# A nanobody against the helical face of a tail assembly chaperone

The surface covered by our nanobody was mostly helical: a patch of leucine, valine and alanine, bordered by polar and acidic side chains. It belonged to a tail assembly chaperone from the Rhizobium/Agrobacterium group. Nothing was measured at the bench; every structure and every change in binding was computed.

The target: MAFKLSSELTFKWPVKVLEPDQGTPGKLIEREFTAHFAIINPAEAKEVDNQRVALFEQIKPDMSTKDLADVQALIDAHDFSSISQVLRGWHGIVDDDDKPIPFNSETLKMVYAHDRVKNALRRAYKEAISEDKARLGNSK

The starting nanobody: QLQLVESGGGLVQAGGSMRLSCAASGSLLYYYVGWHRQAPGKQRELVAAIYLIVTKYDDSVKGRFTISRDNTKNTVYLQMNSLKVEDTAVYYCARGRLFGGEPDYWGQGTQVTVSS

This is the structural model for those sequences.
Amino acid sequence: MAFKLSSELTFKWPVKVLEPDQGTPGKLIEREFTAHFAIINPAEAKEVDNQRVALFEQIKPDMSTKDLADVQALIDAHDFSSISQVLRGWHGIVDDDDKPIPFNSETLKMVYAHDRVKNALRRAYKEAISEDKARLGNSK
Amino acid sequence: QLQLVESGGGLVQAGGSMRLSCAASGSLLYYYVGWHRQAPGKQRELVAAIYLIVTKYDDSVKGRFTISRDNTKNTVYLQMNSLKVEDTAVYYCARGRLFGGEPDYWGQGTQVTVSS
Repeated sequence: MAFKLSSELTFKWPVKVLEPDQGTPGKLIEREFTAHFAIINPAEAKEVDNQRVALFEQIKPDMSTKDLADVQALIDAHDFSSISQVLRGWHGIVDDDDKPIPFNSETLKMVYAHDRVKNALRRAYKEAISEDKARLGNSK
Repeated sequence: QLQLVESGGGLVQAGGSMRLSCAASGSLLYYYVGWHRQAPGKQRELVAAIYLIVTKYDDSVKGRFTISRDNTKNTVYLQMNSLKVEDTAVYYCARGRLFGGEPDYWGQGTQVTVSS
């Protein structure tokens, strides 16, 4: 398949969320939805990674609890922004009435506020970048 | 070279409002941007900073000033309300990689004068 020179390439990737089983104490169940991710160019991806490293470098061994929380807020904002830049849609997220939650900036904020979803999206994004780079980048 | 150009300064009566703009010649995404001010005879001080959606304010301006950004215009704003004479200063926009570290680019500054 030829590489498209157009605006962007998108692909689907599974997002696996671990949740406590309400019927079985101590057991986790895996739920899944599909994310639609876009590939960003390597220069942009490197800049995102470089800044993330810079944020982690602000963590010091003698840091106060408040100062550590402040740096964590910066890292959280960075990670949300990175995922927002590459996330184009999803399928399989529903509300309490089993109605599909549409993808937009408002619903992304709402869904991302759930820690288990946030962690799952970040894992899925890291997986997709690593495998997608290997498939698309011709690492020769 | 990234260029930062401040605008919106001037003379305003105490209790009034003013909005400063910092337009960048390139992307500010994934960089912190700070507004600093320097009053006559004083050291330059950080007033407000923004990184993505995370904001921080000096206690002297908290509740009165609001920093915001428009990524599509590569512009950062400082909305200043309830201005006081002690807010009189030259206001500088700056960009950097590390919060608390030395900014890598500074604007030329814009004068804000608050009269009683």

Numbering ran sequentially along each chain, without an antibody scheme. Each mutant was made from the parent sequence, meaning the best binder up to that point.

At the outset, the binder's CDR1 loop placed Y30 against target H78 and S81. CDR2 laid Y51, L52 and V54 over the hydrophobic patch around target L74, and CDR3 paired R97 with target E47.

## The three loops and the target's helices

For the F99Q mutant, predicted affinity fell sharply. Binder F99 had only grazed target Q58, and the mutant could not be placed reliably, so the contacts did not explain a loss this large.

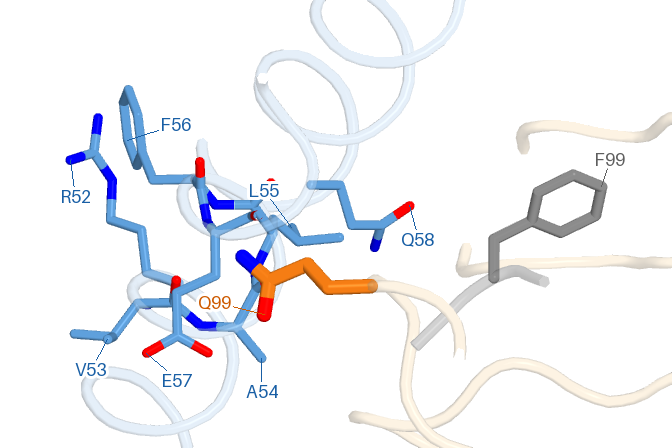
F99Q laid onto the parent's pose near target A54, L55 and Q58, with the old side chain gray, the new one orange and target residues blue. These views use one predicted model apiece and draw its polar contacts as dashes; the text goes by what most predictions agree on, which may be fewer bonds.

Grafting L29Y, Y30H and Y31E onto the parent sequence greatly loosened its predicted grip. Binder Y30 had made hydrogen bonds to target S81, S82 and Q85, and Y31 to target E47, while L29 was peripheral. No dependable pose emerged. Glutamate near target E47 may have been repelled, though no edit was isolated.

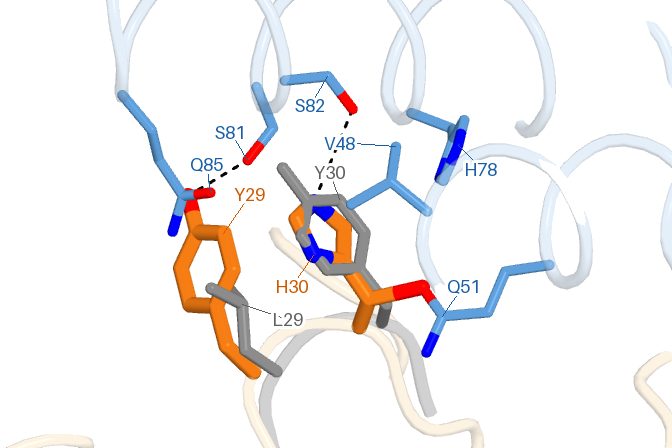
Y30H and L29Y beside target V48, H78, S81 and Q85.

Y51L, L52F and R97L were worth a look, because together they severely impaired predicted binding. Binder Y51 had hydrogen-bonded to target H78, L52 had nestled against target A77, and R97 had formed a salt bridge with target E47. The new arrangement was uncertain, but leucine side chains could supply neither polar interaction.

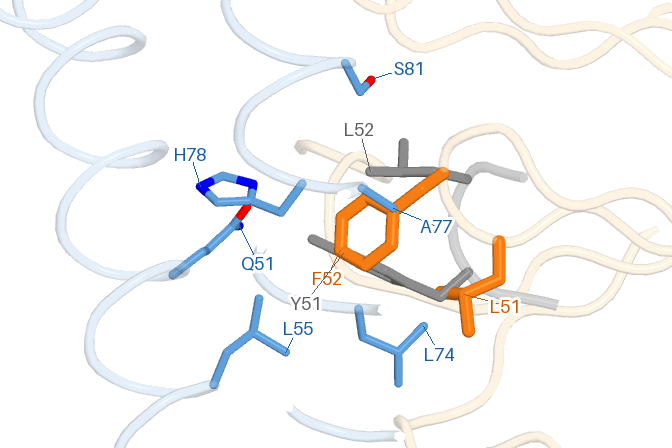
Y51L and L52F among target L55, L74, A77 and H78.

Computed affinity following Y30F, L52I and R97K turned out lower. These conservative edits removed the hydroxyl near target S81 and Q85, moved a branch point beside target A77, and shortened the cation facing target E47. Without a trustworthy pose, any of them could have been responsible.

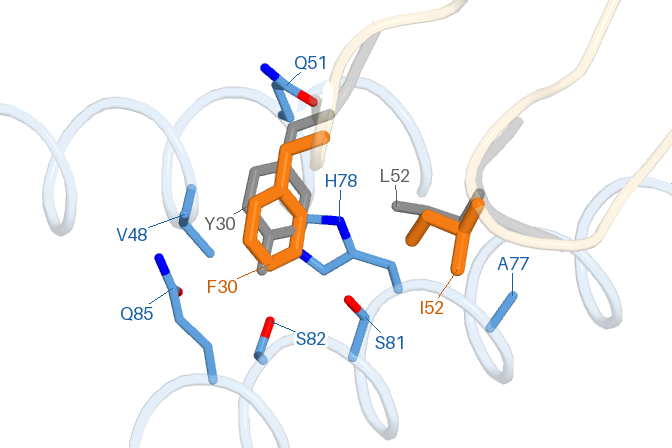
Y30F and L52I near target A77, H78, S81 and Q85.

For the R97S mutant, predicted affinity fell. Binder R97 had combined its salt bridge to target E47 with a backbone hydrogen bond to target Q51. The mutant's placement was unresolved, but a short, neutral serine plausibly gave up useful attraction to this acidic surface.

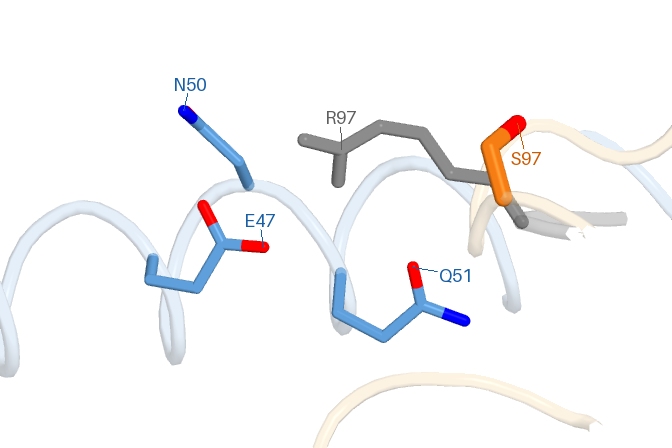
R97S laid onto the parent's pose by target E47, N50 and Q51.

Putting Y51E and L52E into the parent sequence weakened its modelled hold drastically. The old side chains had covered target L55, L74, A77 and H78. No clear pose replaced that one, and burying two carboxylates on such a hydrophobic patch was probably costly.

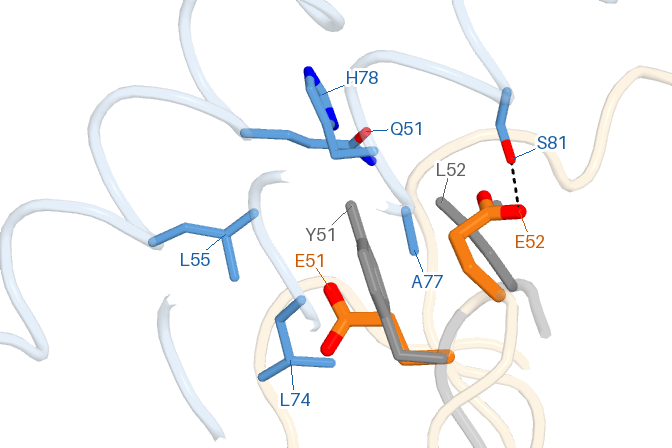
Y51E and L52E with target L55, L74, A77 and H78.

Y51F with I53G deserved attention, because the pair badly impaired predicted binding, leaving no reliable geometry. Phenylalanine lacked the hydroxyl for bonding to target H78. Binder I53 had merely brushed target A77, but glycine could have made the loop floppier, so two explanations remained open.

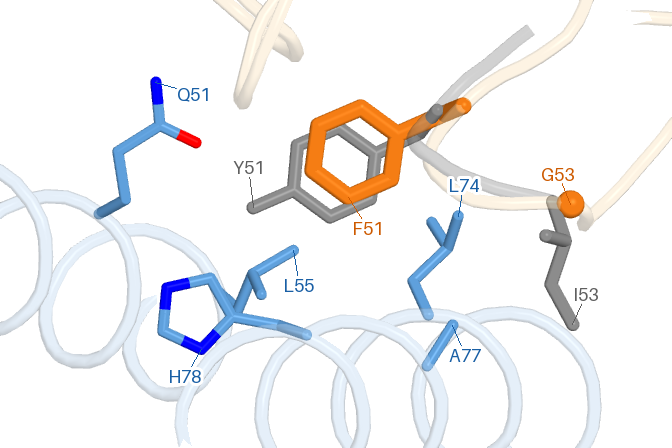
Y51F and I53G near target L74, A77 and H78.

Predicted affinity after F99Y came out lower. The edit added just a hydroxyl to a ring that scarcely met target Q58. With the tyrosine's position undetermined, the contacts offered no reason.

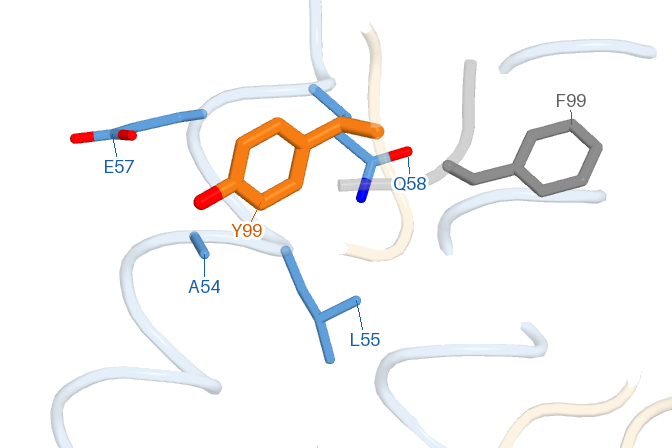
F99Y laid onto the parent's pose beside target A54, E57 and Q58.

## CDR1 and the surface around target S81

For the mutant carrying Y30R and F99L, predicted affinity rose, and it became the parent sequence. Binder R30 gave up the tyrosine's packing against target V48, but kept hydrogen bonds to target S81 and Q85 and added a backbone bond to target Q51. Binder L99 still only skimmed target Q58. Elsewhere, binder L29 gained a backbone bond to target Q51, Y32 settled against target Q58, and K56 lost its salt bridge to target D70. Arginine's long stem and polar tip apparently covered much of the tyrosine's job, though either edit could have supplied the gain.

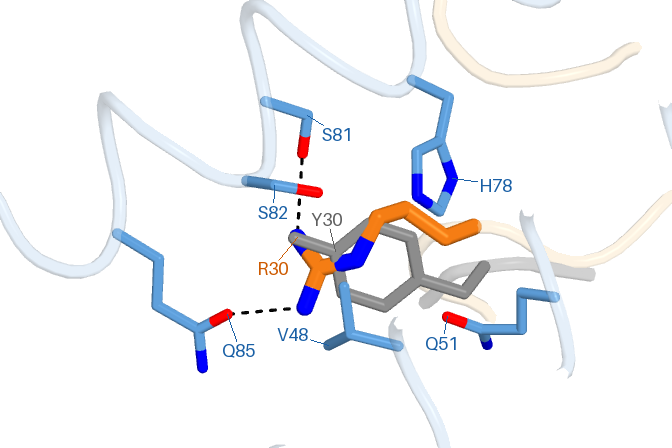
Y30R among target Q51, H78, S81 and Q85.

Grafting R30K, Y31F and L98F onto this new parent greatly loosened its predicted grip, and no convincing pose remained. Lysine offered fewer hydrogen-bond donors toward target S81 and Q85, binder F31 had no hydroxyl for target E47, and F98 brought extra bulk where leucine had met target Q58.

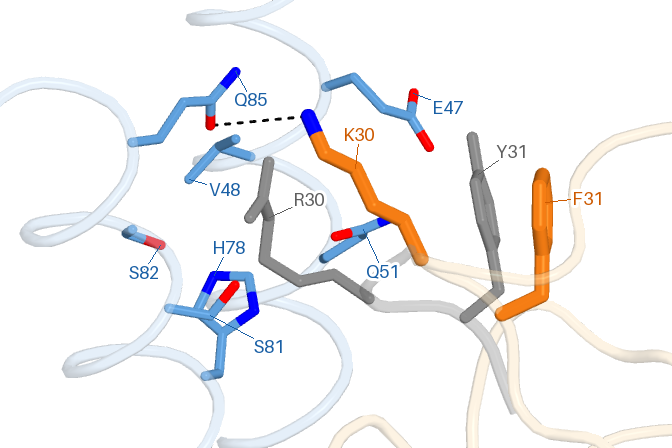
R30K and Y31F near target E47, S81 and Q85.

R30T, Y51L and K56D merited a look, because they cut predicted binding steeply. The pose was uncertain, but the shorter residues at 30 and 51 probably could not reach target Q85 and H78. Binder K56 had lacked a steady partner, although aspartate might have been unwelcome near target D70.

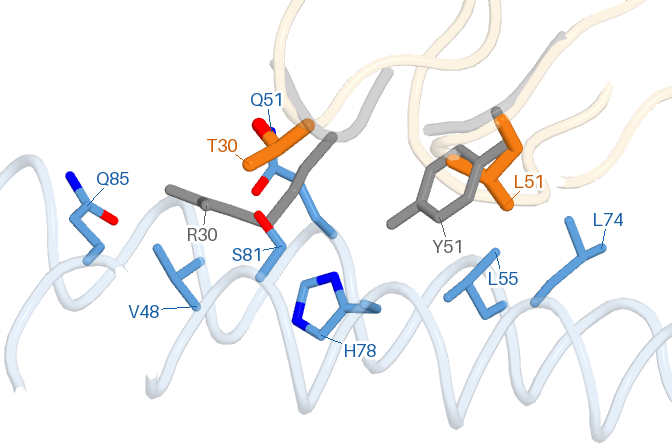
R30T and Y51L laid onto the parent's pose with target L55, H78 and Q85.

Modelled affinity following R30N, Y32V and L52P turned out far lower, with no settled placement. Asparagine shortened the reach toward target S81, valine could not keep binder Y32's hydrogen bond to target Q58, and proline may have distorted the loop over target A77.

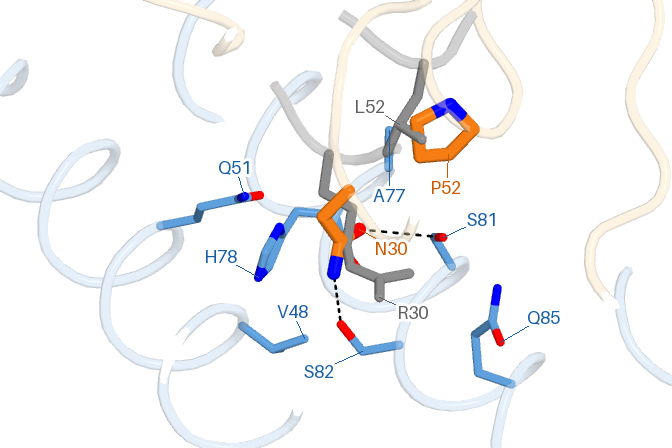
R30N and L52P beside target A77, H78 and S81.

For the mutant with R30Y, Y32M and I53D, predicted affinity rose, and all three edits were carried forward. The restored binder Y30 again lay against target V48 and bonded to target S81, S82 and Q85. Binder Y32 had contacted target L55 and Q58, whereas the flexible, nonpolar M32 reached target L74. Binder D53 made only glancing contact with target A77, and K56 regained its salt bridge to target D70, albeit near the like charge of target K66. The credit could not be divided among the edits.

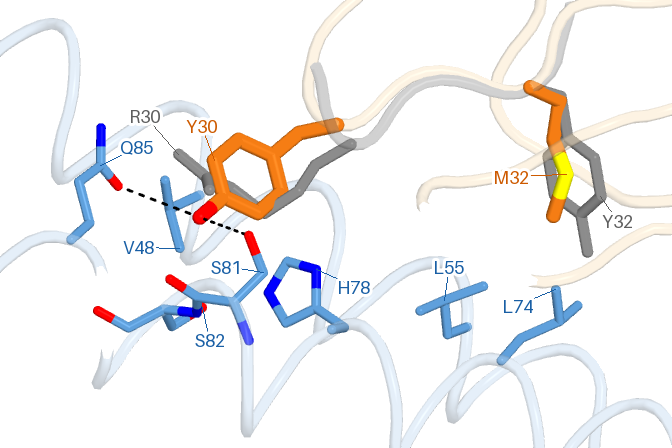
R30Y and Y32M with target V48, L55, L74 and S81.

## CDR3, CDR2 and the surface around target D70

Grafting L99Y onto that parent improved its predicted grip, making this mutant the parent sequence. Binder L99 had by then rested against target L74, with a backbone hydrogen bond to target Q58. Tyrosine kept that bond, lay against target M63, D67, D70 and V71, and hydrogen-bonded to both aspartates. A ring with a hydroxyl seemed to suit this partly greasy, partly acidic site, even though binder R97 lost its bonds to target E47 and Q51. Tyrosine had fared worse than phenylalanine in the starting design, so its value probably depended on the residues at binder positions 32 and 53.

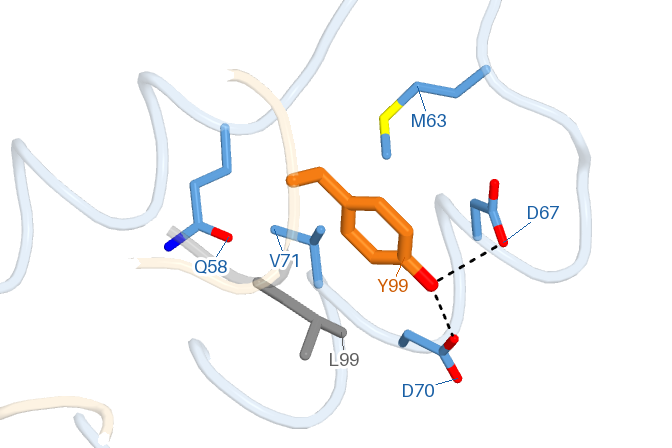
L99Y, with the old binder laid onto the new pose, among target M63, D67, D70 and V71.

V54I was worth a look, because it hardly moved predicted binding. Valine already touched target A73 and L74, and the larger isoleucine also reached target A77 without evident benefit. The parent sequence kept valine.

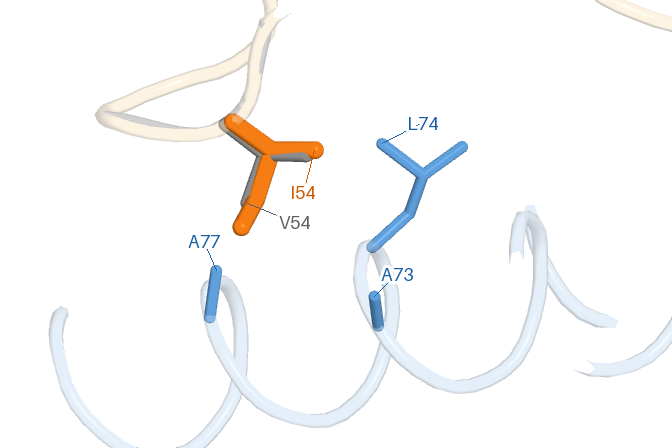
V54I against target A73, L74 and A77.

Computed affinity following Y99R turned out lower. Arginine left the tyrosine's site to lie against target A54 and form a salt bridge with target E57, while binder Y31 lost its bond to target E47. The new charge pair apparently did not repay the lost packing and hydrogen bonds.

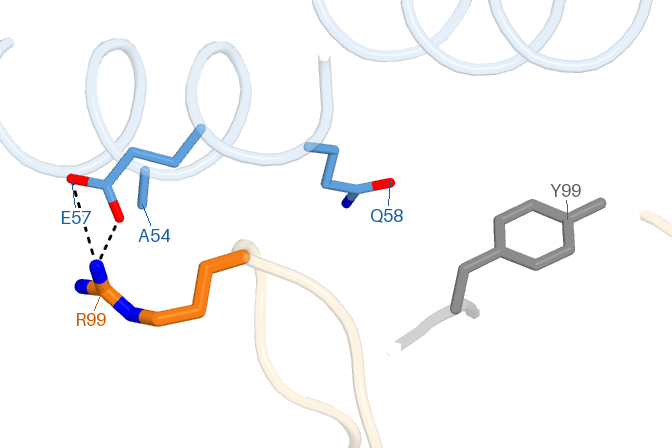
Y99R, with the old binder laid onto the new pose, near target A54, E57 and Q58.

For the mutant with M32F and K56F, predicted affinity fell steeply. Binder F32 still touched target L74, and F56 lay against target D70 and L74, but the salt bridge was gone. Covering a carboxylate without a countercharge may have hurt, as may a rigid ring at position 32.

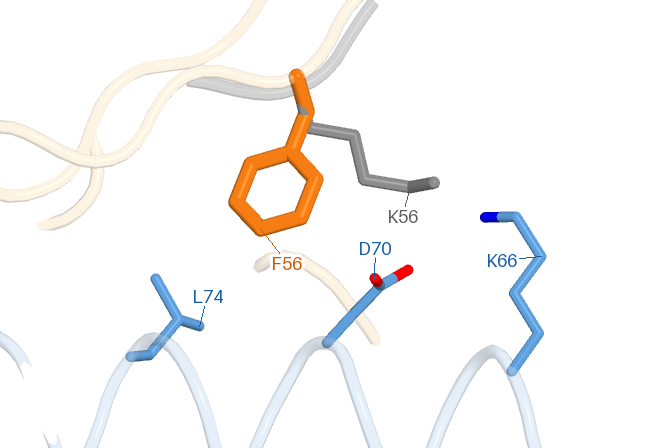
K56F beside target K66, D70 and L74.

## The whole interface

The best design was the L99Y mutant, which differed from the start by Y32M, I53D and F99Y. It was predicted to bind far better than the start, with moderate confidence in its modelled interface.

Its sequence: QLQLVESGGGLVQAGGSMRLSCAASGSLLYYMVGWHRQAPGKQRELVAAIYLDVTKYDDSVKGRFTISRDNTKNTVYLQMNSLKVEDTAVYYCARGRLYGGEPDYWGQGTQVTVSS

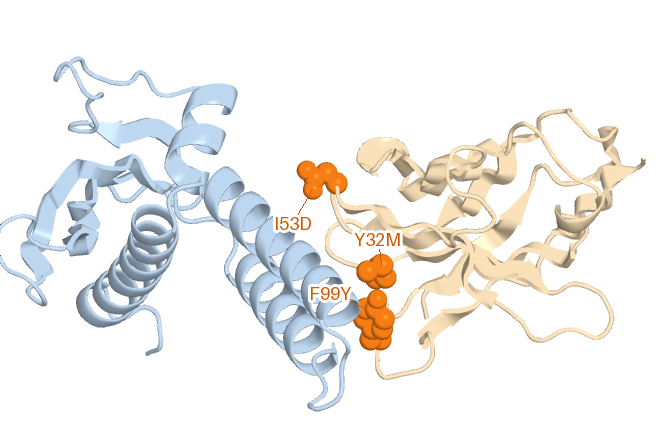
The final complex, with the target pale blue, the binder pale orange and the side chains changed by Y32M, I53D and F99Y as orange spheres.

What did this target want? The predictions favored side chains that both packed and hydrogen-bonded: tyrosine at binder position 30 for target S81 and Q85 (arginine also served in one setting), Y31 for target E47, Y51 for target H78, and, alongside M32 and D53, Y99 for target D67 and D70. They favored nonpolar M32, L52, V54 and L98 over the patch around target L74 and A77, and positive K56 and R97 facing the target's acidic rim, finally at D70 and E57.

They disfavored acids on the hydrophobic patch, short side chains at binder positions 30 and 51, removal of the hydroxyls at 30, 31 and 51, and loss of the charges at 56 and 97. Most of those warnings came from combined edits, so they applied more firmly to the combinations than to any single residue.